# A nanobody against the small subunit of nitrite reductase

The starting design was a 113-residue nanobody (VHH) seated on strands and neighbouring loops of the small subunit of nitrite reductase [NAD(P)H] from Pseudomonadota. Nothing was assayed: every structure and every effect on binding was predicted by a model.

Target sequence: MTEWKPICRVDDIPVLGSRRVARPQGLDVAIFRNDSGGVFALLDRCPHKGGPLSQGIVFGTHVACPMHNWTIGLCDGQAAAPDEGCTPKFAVKVEDGVVLLDAQELATVATDLTRPVAGPARRVSVA

Starting nanobody: EVQLVESGGGVVQPGGSLRLSCVASRIIVSESYMAWYRQTPGNQRDWLATILNNGRIVYADSVKGRFTVSRDNAKNTVYLQMNSLRPEDTALYYCRDYNSKYWGQGTLVTVSS

The two are predicted to dock like this:
């Protein structure tokens, strides 16, 4: 059974923007809001060089990293072609205007700062 | 003040093509994230594609392979080339500047026989 932790109201998140969620242990989480009512959560770290995705521009179901314009899918944390890599996504639920995140993911994902957490995938199929 | 003017809409048969233009003033399109949206009556505007300031383009799944975005920096203009048009592509098409959040007035595309 998923334990859901209330984080903020949807209205606290700028449309086509984000809010950072600081954790006692681990890297920040970014919560994104698009212009069609979607709410998404990813680790606040671009897979390229670790730039803060929360400072990126949201469009459709993507966010563009501010450092080098890597474009990350909000639904799955995957870099859009031609880039390869991913950043962890966090499960999101919205109830009565309140954004909720999975408490287990908050406690475990990217919480050991001595280990790698996100980065470019090795290219596999380059001809 | 920022102005975005769409043009190129019209009536076209299914399977046909149209090229839409968005001419911008008071912003530089090559330094902006520019996007195309469309809207049918009674619905929200649907995002179609975004061109980033470095020229990278991201498309919605619904239009990949049929629509192509380009821009002409000398004319400060963004284009939407629409091919293989279908009746469901009938809509009012808008361009948008994400930096200033301005919308154009829209250009109507009607796909019917």

Numbering runs sequentially along each chain, without an antibody scheme.

The target's F59 lay at the centre of the interface, surrounded by the binder's Y33 in CDR1, framework W47, T50, L52 and V58 in CDR2, and Y98 in CDR3. Polar contacts bordered this cluster. The binder's Y33 and N53 hydrogen-bonded to target N69, its Y37 and R96 engaged target D35, and its R56 formed a salt bridge with target D83.

## 1. S32R, N53H and V58F

With these swaps, the binder was expected to bind about as tightly as before. Its position 32 made no lasting contact either way, and H53 kept the hydrogen bond to target N69. The larger F58 added target A80 to valine's contacts, while the binder's L52 and N54 stopped packing against N69. Gains and losses may have cancelled, and the starting design remained the running best.

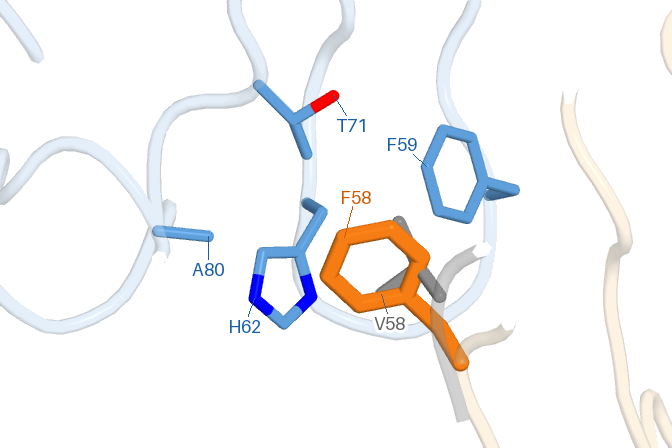
V58F beside target F59, H62, T71 and A80, with the old side chain gray, the new one orange and target residues blue. These views use one predicted model apiece and draw its polar contacts as dashes; a bond that most other predictions lack is treated as absent in the text.

## 2. Y33K, R56L and Y98R

When it came to this candidate, predicted binding got far worse. Two binder tyrosines that had covered target I57 and F59 became flexible cations, and leucine could not reproduce arginine's salt bridge. No reliable pose emerged, so the likely cost of placing charge on a hydrophobic patch remained an inference.

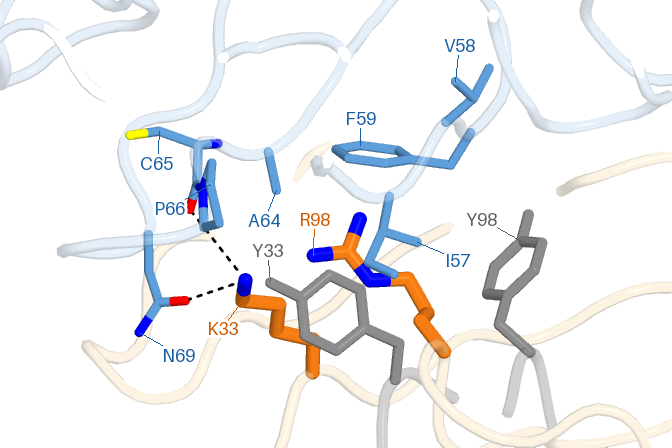
Y98R and Y33K near target I57, F59, A64 and N69.

## 3. R56Y, R96K and Y98H

Swapped into the running best, these residues impaired modelled binding. The candidate could not be placed with confidence. Lysine preserved the charge that had paired with target D35, but tyrosine removed the charge facing target D83, and histidine offered a smaller, more polar ring at binder position 98. Either loss could have mattered.

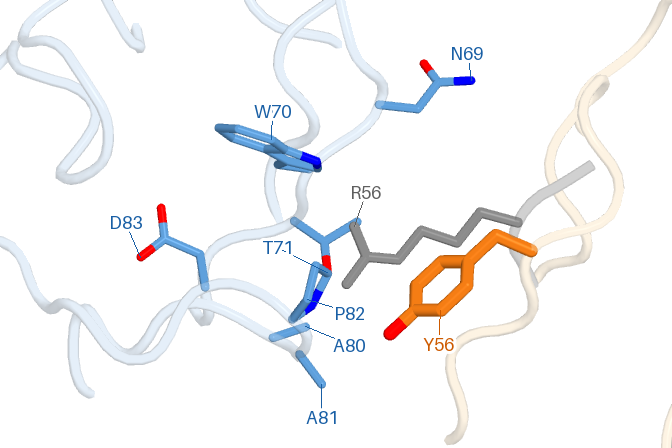
R56Y near target N69, A81, P82 and D83.

## 4. N53H, V58F and R96Y

Predicted binding after these swaps was stronger, and the candidate became the running best. The binder's H53 again bonded to target N69, and its F58 lay against target F59, H62, T71 and A80. At position 96, the binder exchanged a salt bridge with target D35 for packing against target L16.

Candidate 1 had shared two of these swaps without benefit, which pointed toward R96Y, although S32R in that candidate clouded the comparison. Covering a leucine may have been worth more than an ion pair competing with water.

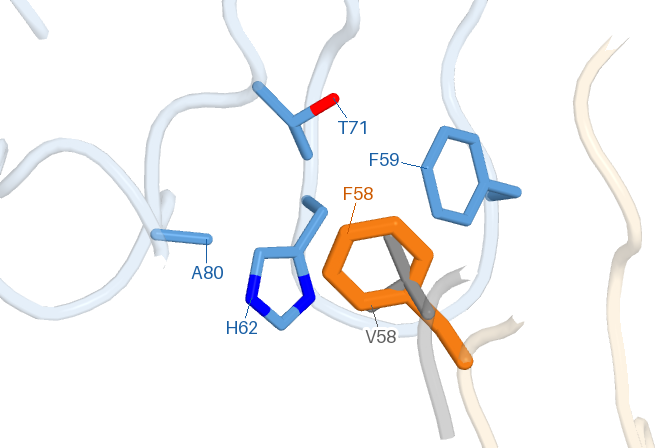
V58F with target F59, H62, T71 and A80.

## 5. Y33V, R56T and N99Y

With this trio, the binder was expected to bind far less tightly. Its Y33 had reached target I57, F59, A64 and N69, whereas valine reached only I57. Threonine lost arginine's salt bridge to target D83 and its hydrogen bonds to the backbone of A80 and A81. The binder's new Y99 settled against target I57, apparently too little compensation.

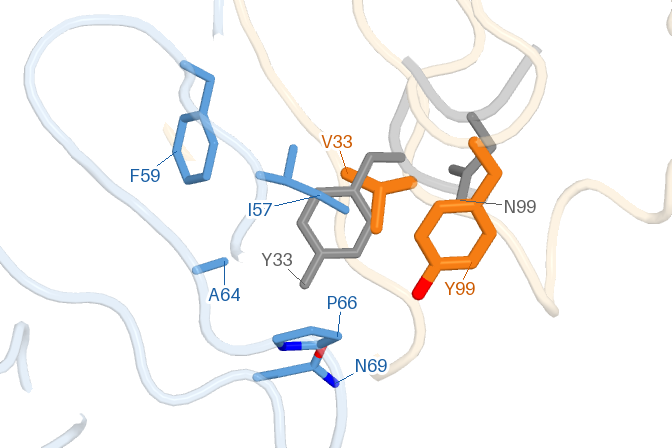
Y33V and N99Y near target I57, F59, A64 and N69.

## 6. R56Q, Y96D and Y98T

For this combination, computed binding got much worse. The pose was uncertain, leaving only chemical explanations. Glutamine lacked the charge to complement target D83, and the binder lost both rings that had touched target L16. Its new aspartate may also have been repelled by target D35.

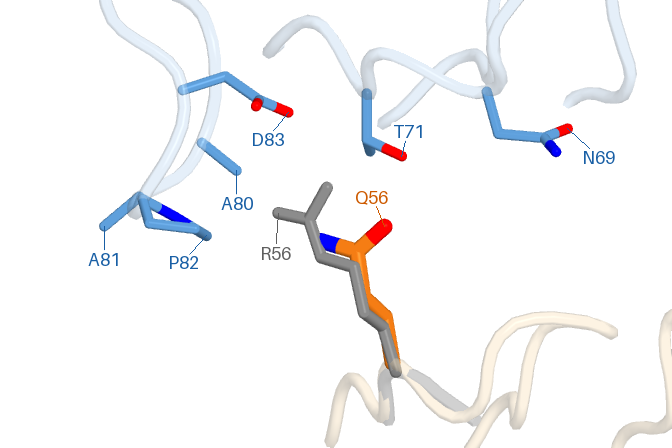
R56Q, laid onto the earlier design's pose, near target A80, A81 and D83.

## 7. H53Y, Y98S and N99G

Introduced into the running best, these swaps severely impaired predicted binding. No dependable pose was found. Serine was probably too small and polar to replace the binder's Y98 across target L16, I57 and F59, and glycine may have loosened CDR3. Whether Y53 could keep histidine's bond to target N69 was unresolved.

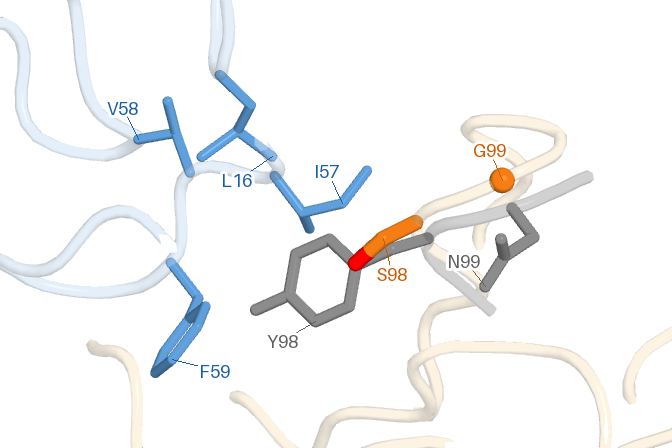
Y98S and N99G near target L16, I57, V58 and F59.

## 8. R56S and F58Y

Modelled binding after this pair was far weaker. The binder's Y58 kept all of phenylalanine's packing partners, but S56 had no stable hold on the target loop from A80 to D83. Losing that anchor was the more visible explanation, although a cost for burying tyrosine's hydroxyl could not be excluded.

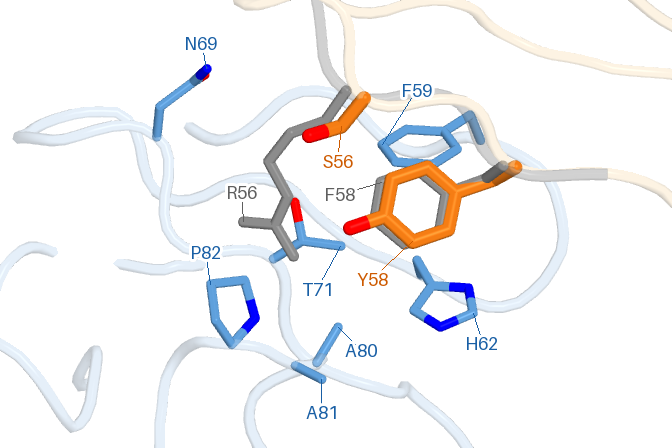
F58Y and R56S near target F59, H62, T71, A80 and A81.

## 9. T50L, R56K and F58W

With these three swaps, the binder was expected to bind much less tightly. Lysine retained the positive charge yet only grazed target A81 and P82, suggesting that the loop needed arginine's reach and its several hydrogen-bond donors. The binder's L50 still touched target F59, but W58 lost target H62. Elsewhere the contacts rearranged, and the binder's Y37 lost its bond to target D35, perhaps because the bulkier side chains crowded the interface.

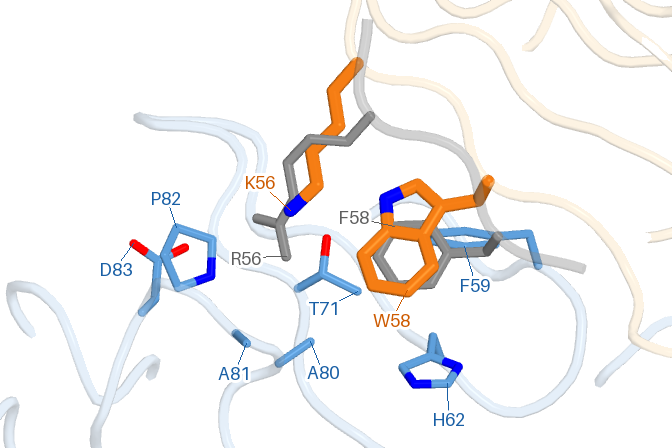
F58W and R56K near target F59, H62, A81, P82 and D83.

## 10. T50S and F58I

As for this pair, predicted binding got far worse. Both swaps trimmed binder side chains that had rested on target F59, removing a methyl group and an aromatic ring. Thinner packing was a plausible cause, but there was no trustworthy pose to confirm it.

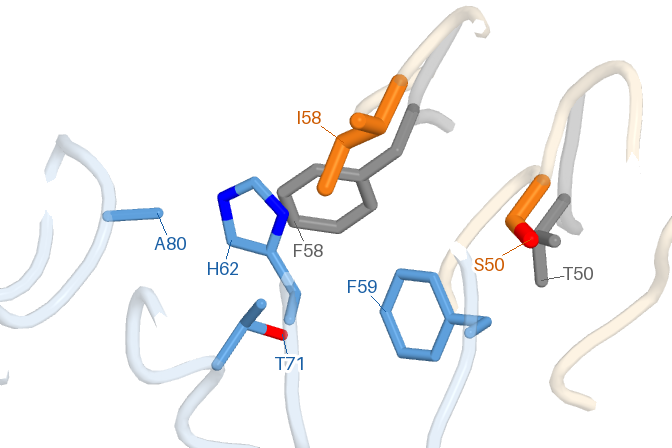
F58I and T50S near target F59, H62, T71 and A80.

## 11. L52S, F58L and Y98M

Placed in the running best, these residues sharply reduced computed binding. All three replaced neighbours of target F59, and the new arrangement could not be established. Leucine and methionine were still hydrophobic, so flat rings may have mattered, though the polar serine could also have been responsible.

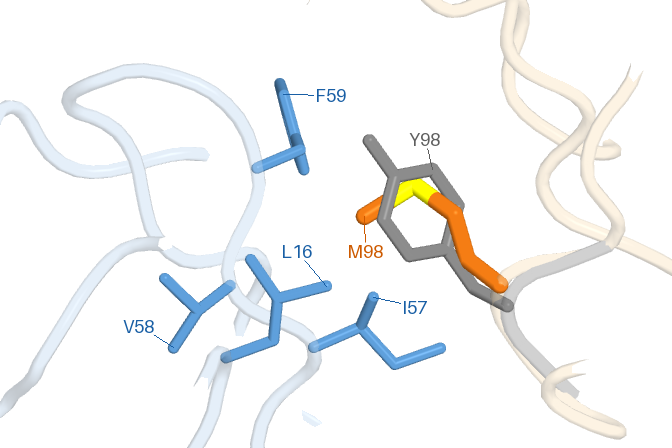
Y98M, laid onto the earlier design's pose, near target L16, I57 and F59.

## 12. Y33F, L52I and N54D

Predicted binding after these swaps was far stronger, and all three passed into the running best. The binder's F33 kept target I57, F59 and A64, and packed against N69 where tyrosine had hydrogen-bonded. Its H53 also lost the bond to N69. I52 stayed on target F59, D54 made no persistent contact, and the binder's R56 gained packing against target P82.

The contacts did not readily explain so large a gain. Shedding the hydroxyl may have lowered the cost of removing water, or branched isoleucine may have steadied CDR2, but no swap was tested alone.

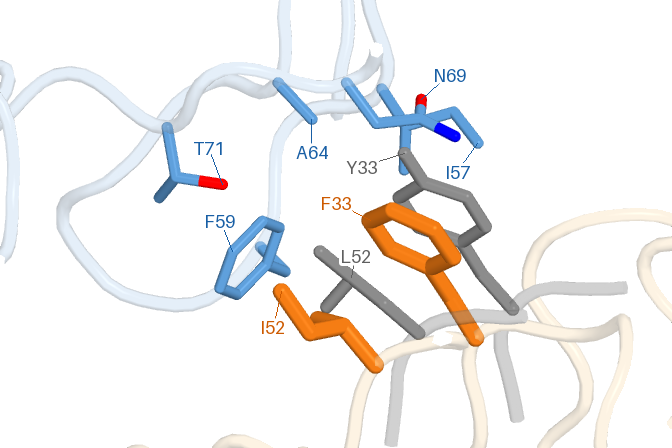
Y33F and L52I near target I57, F59, A64 and N69.

## 13. N99R and S100L

With these CDR3 swaps, the binder was expected to bind more tightly, and both were carried forward. Its N99 had only brushed target I57, whereas arginine packed against that residue and hydrogen-bonded to target N69. A long side chain with a polar tip seemed to suit this mixed surface. The binder's L100, like the serine before it, had no steady contact, although an indirect contribution remained possible.

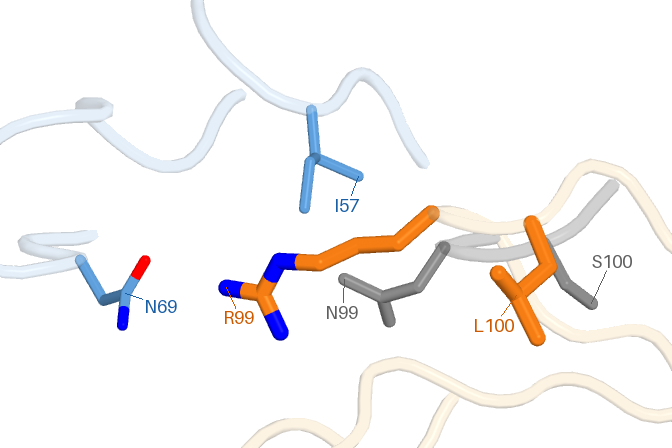
N99R and S100L with target I57 and N69.

## 14. I52V, F58W and Y96F

When it came to these swaps, modelled binding got much worse. The binder's V52 and W58 kept their predecessors' partners, and F96 rested on target L16. The losses appeared elsewhere: its R56 released target P82 and the backbone of A80, and its R99 no longer bonded to target N69. As in candidate 9, tryptophan's bulk may have disturbed the surrounding fit.

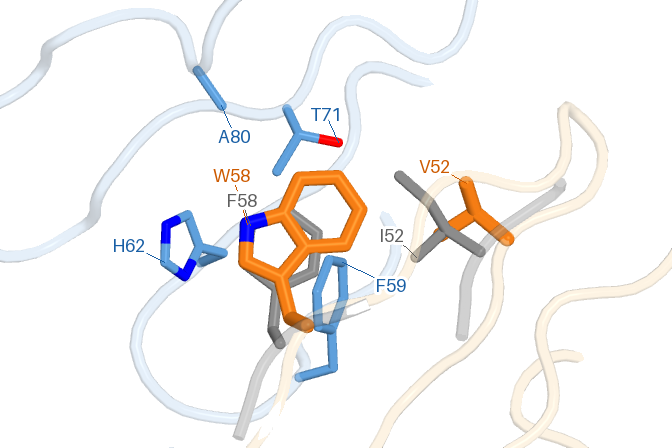
F58W and I52V near target F59, H62, T71 and A80.

## 15. H53T, F58A and Y96V

Swapped into the running best, these smaller residues greatly impaired predicted binding. The binder's A58 could not reach target T71 or A80, T53 scarcely met target N69, and V96 had no regular partner. The pose shifted, and the binder's R56 lost its backbone hydrogen bonds. The lost rings may have helped align the binder with that loop.

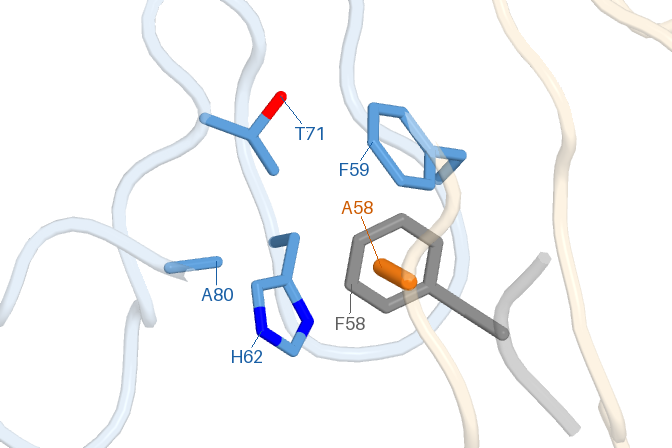
F58A near target F59, H62, T71 and A80.

## 16. F58I and Y98P

Computed binding after this pair was far weaker. Isoleucine fell short of target A80, while proline kept only target I57, giving up L16 and F59. Proline may also have distorted CDR3 by restricting its backbone. The binder's Y37 meanwhile moved its hydrogen bond from target D35 to the backbone of G60.

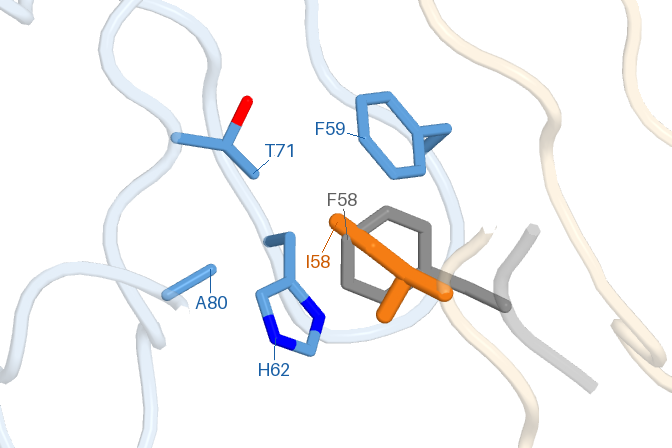
F58I near target F59, H62, T71 and A80.

## 17. F33Y, Y96R and Y98N

With these swaps, the binder was expected to bind far less tightly. Two restored starting residues without restoring their polar contacts: Y33 made no hydrogen bond to target N69, and R96 only skimmed target L16 and D35. The binder's N98 touched target F59 but lost L16 and I57, and its R99 lost the bond to N69. Uncovering the hydrophobic patch probably contributed.

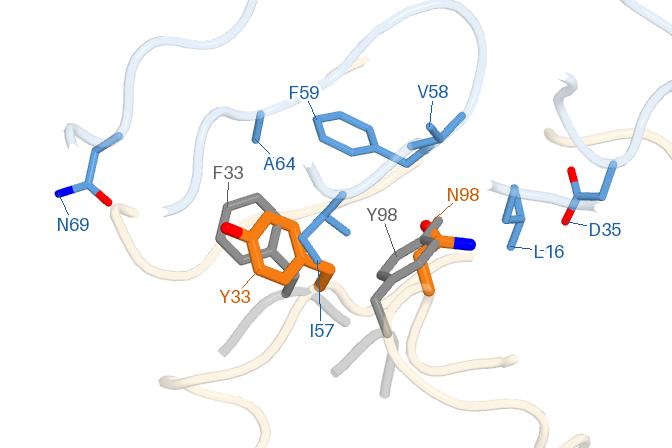
F33Y and Y98N near target L16, I57, F59 and N69.

## The final design and what the target favoured

The best design was candidate 13, predicted to bind far more strongly than the start, with a confidently modelled interface. It carried Y33F, L52I, N53H, N54D, V58F, R96Y, N99R and S100L.

Final nanobody: EVQLVESGGGVVQPGGSLRLSCVASRIIVSESFMAWYRQTPGNQRDWLATIIHDGRIFYADSVKGRFTVSRDNAKNTVYLQMNSLRPEDTALYYCYDYRLKYWGQGTLVTVSS

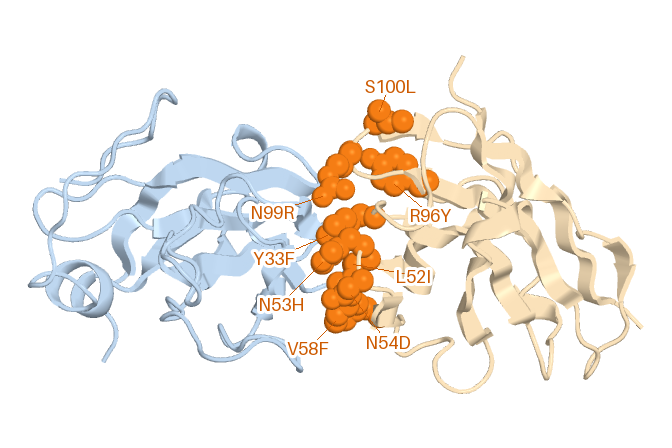
The final complex, with the target pale blue, the binder pale orange and side chains that differ from the start as orange spheres.

The predictions favoured an aromatic enclosure around target F59, built from the binder's F33, F58 and Y98 and supported by compact T50 and I52. At its edges they favoured two binder arginines: R56, holding the target loop from A80 to D83, and R99, spanning target I57 and N69. The binder's Y37 maintained a hydrogen bond to target D35, where a salt bridge appeared dispensable.

They disfavoured every candidate that replaced R56, even with lysine, or put a smaller or charged residue in place of Y98. The same held for exchanging F58 for an aliphatic residue, tyrosine or tryptophan, and for removing the ring at position 33. Because swaps always came in groups, these preferences were inferred from recurring patterns, which suggested that shape and reach mattered as much as charge or hydrophobicity.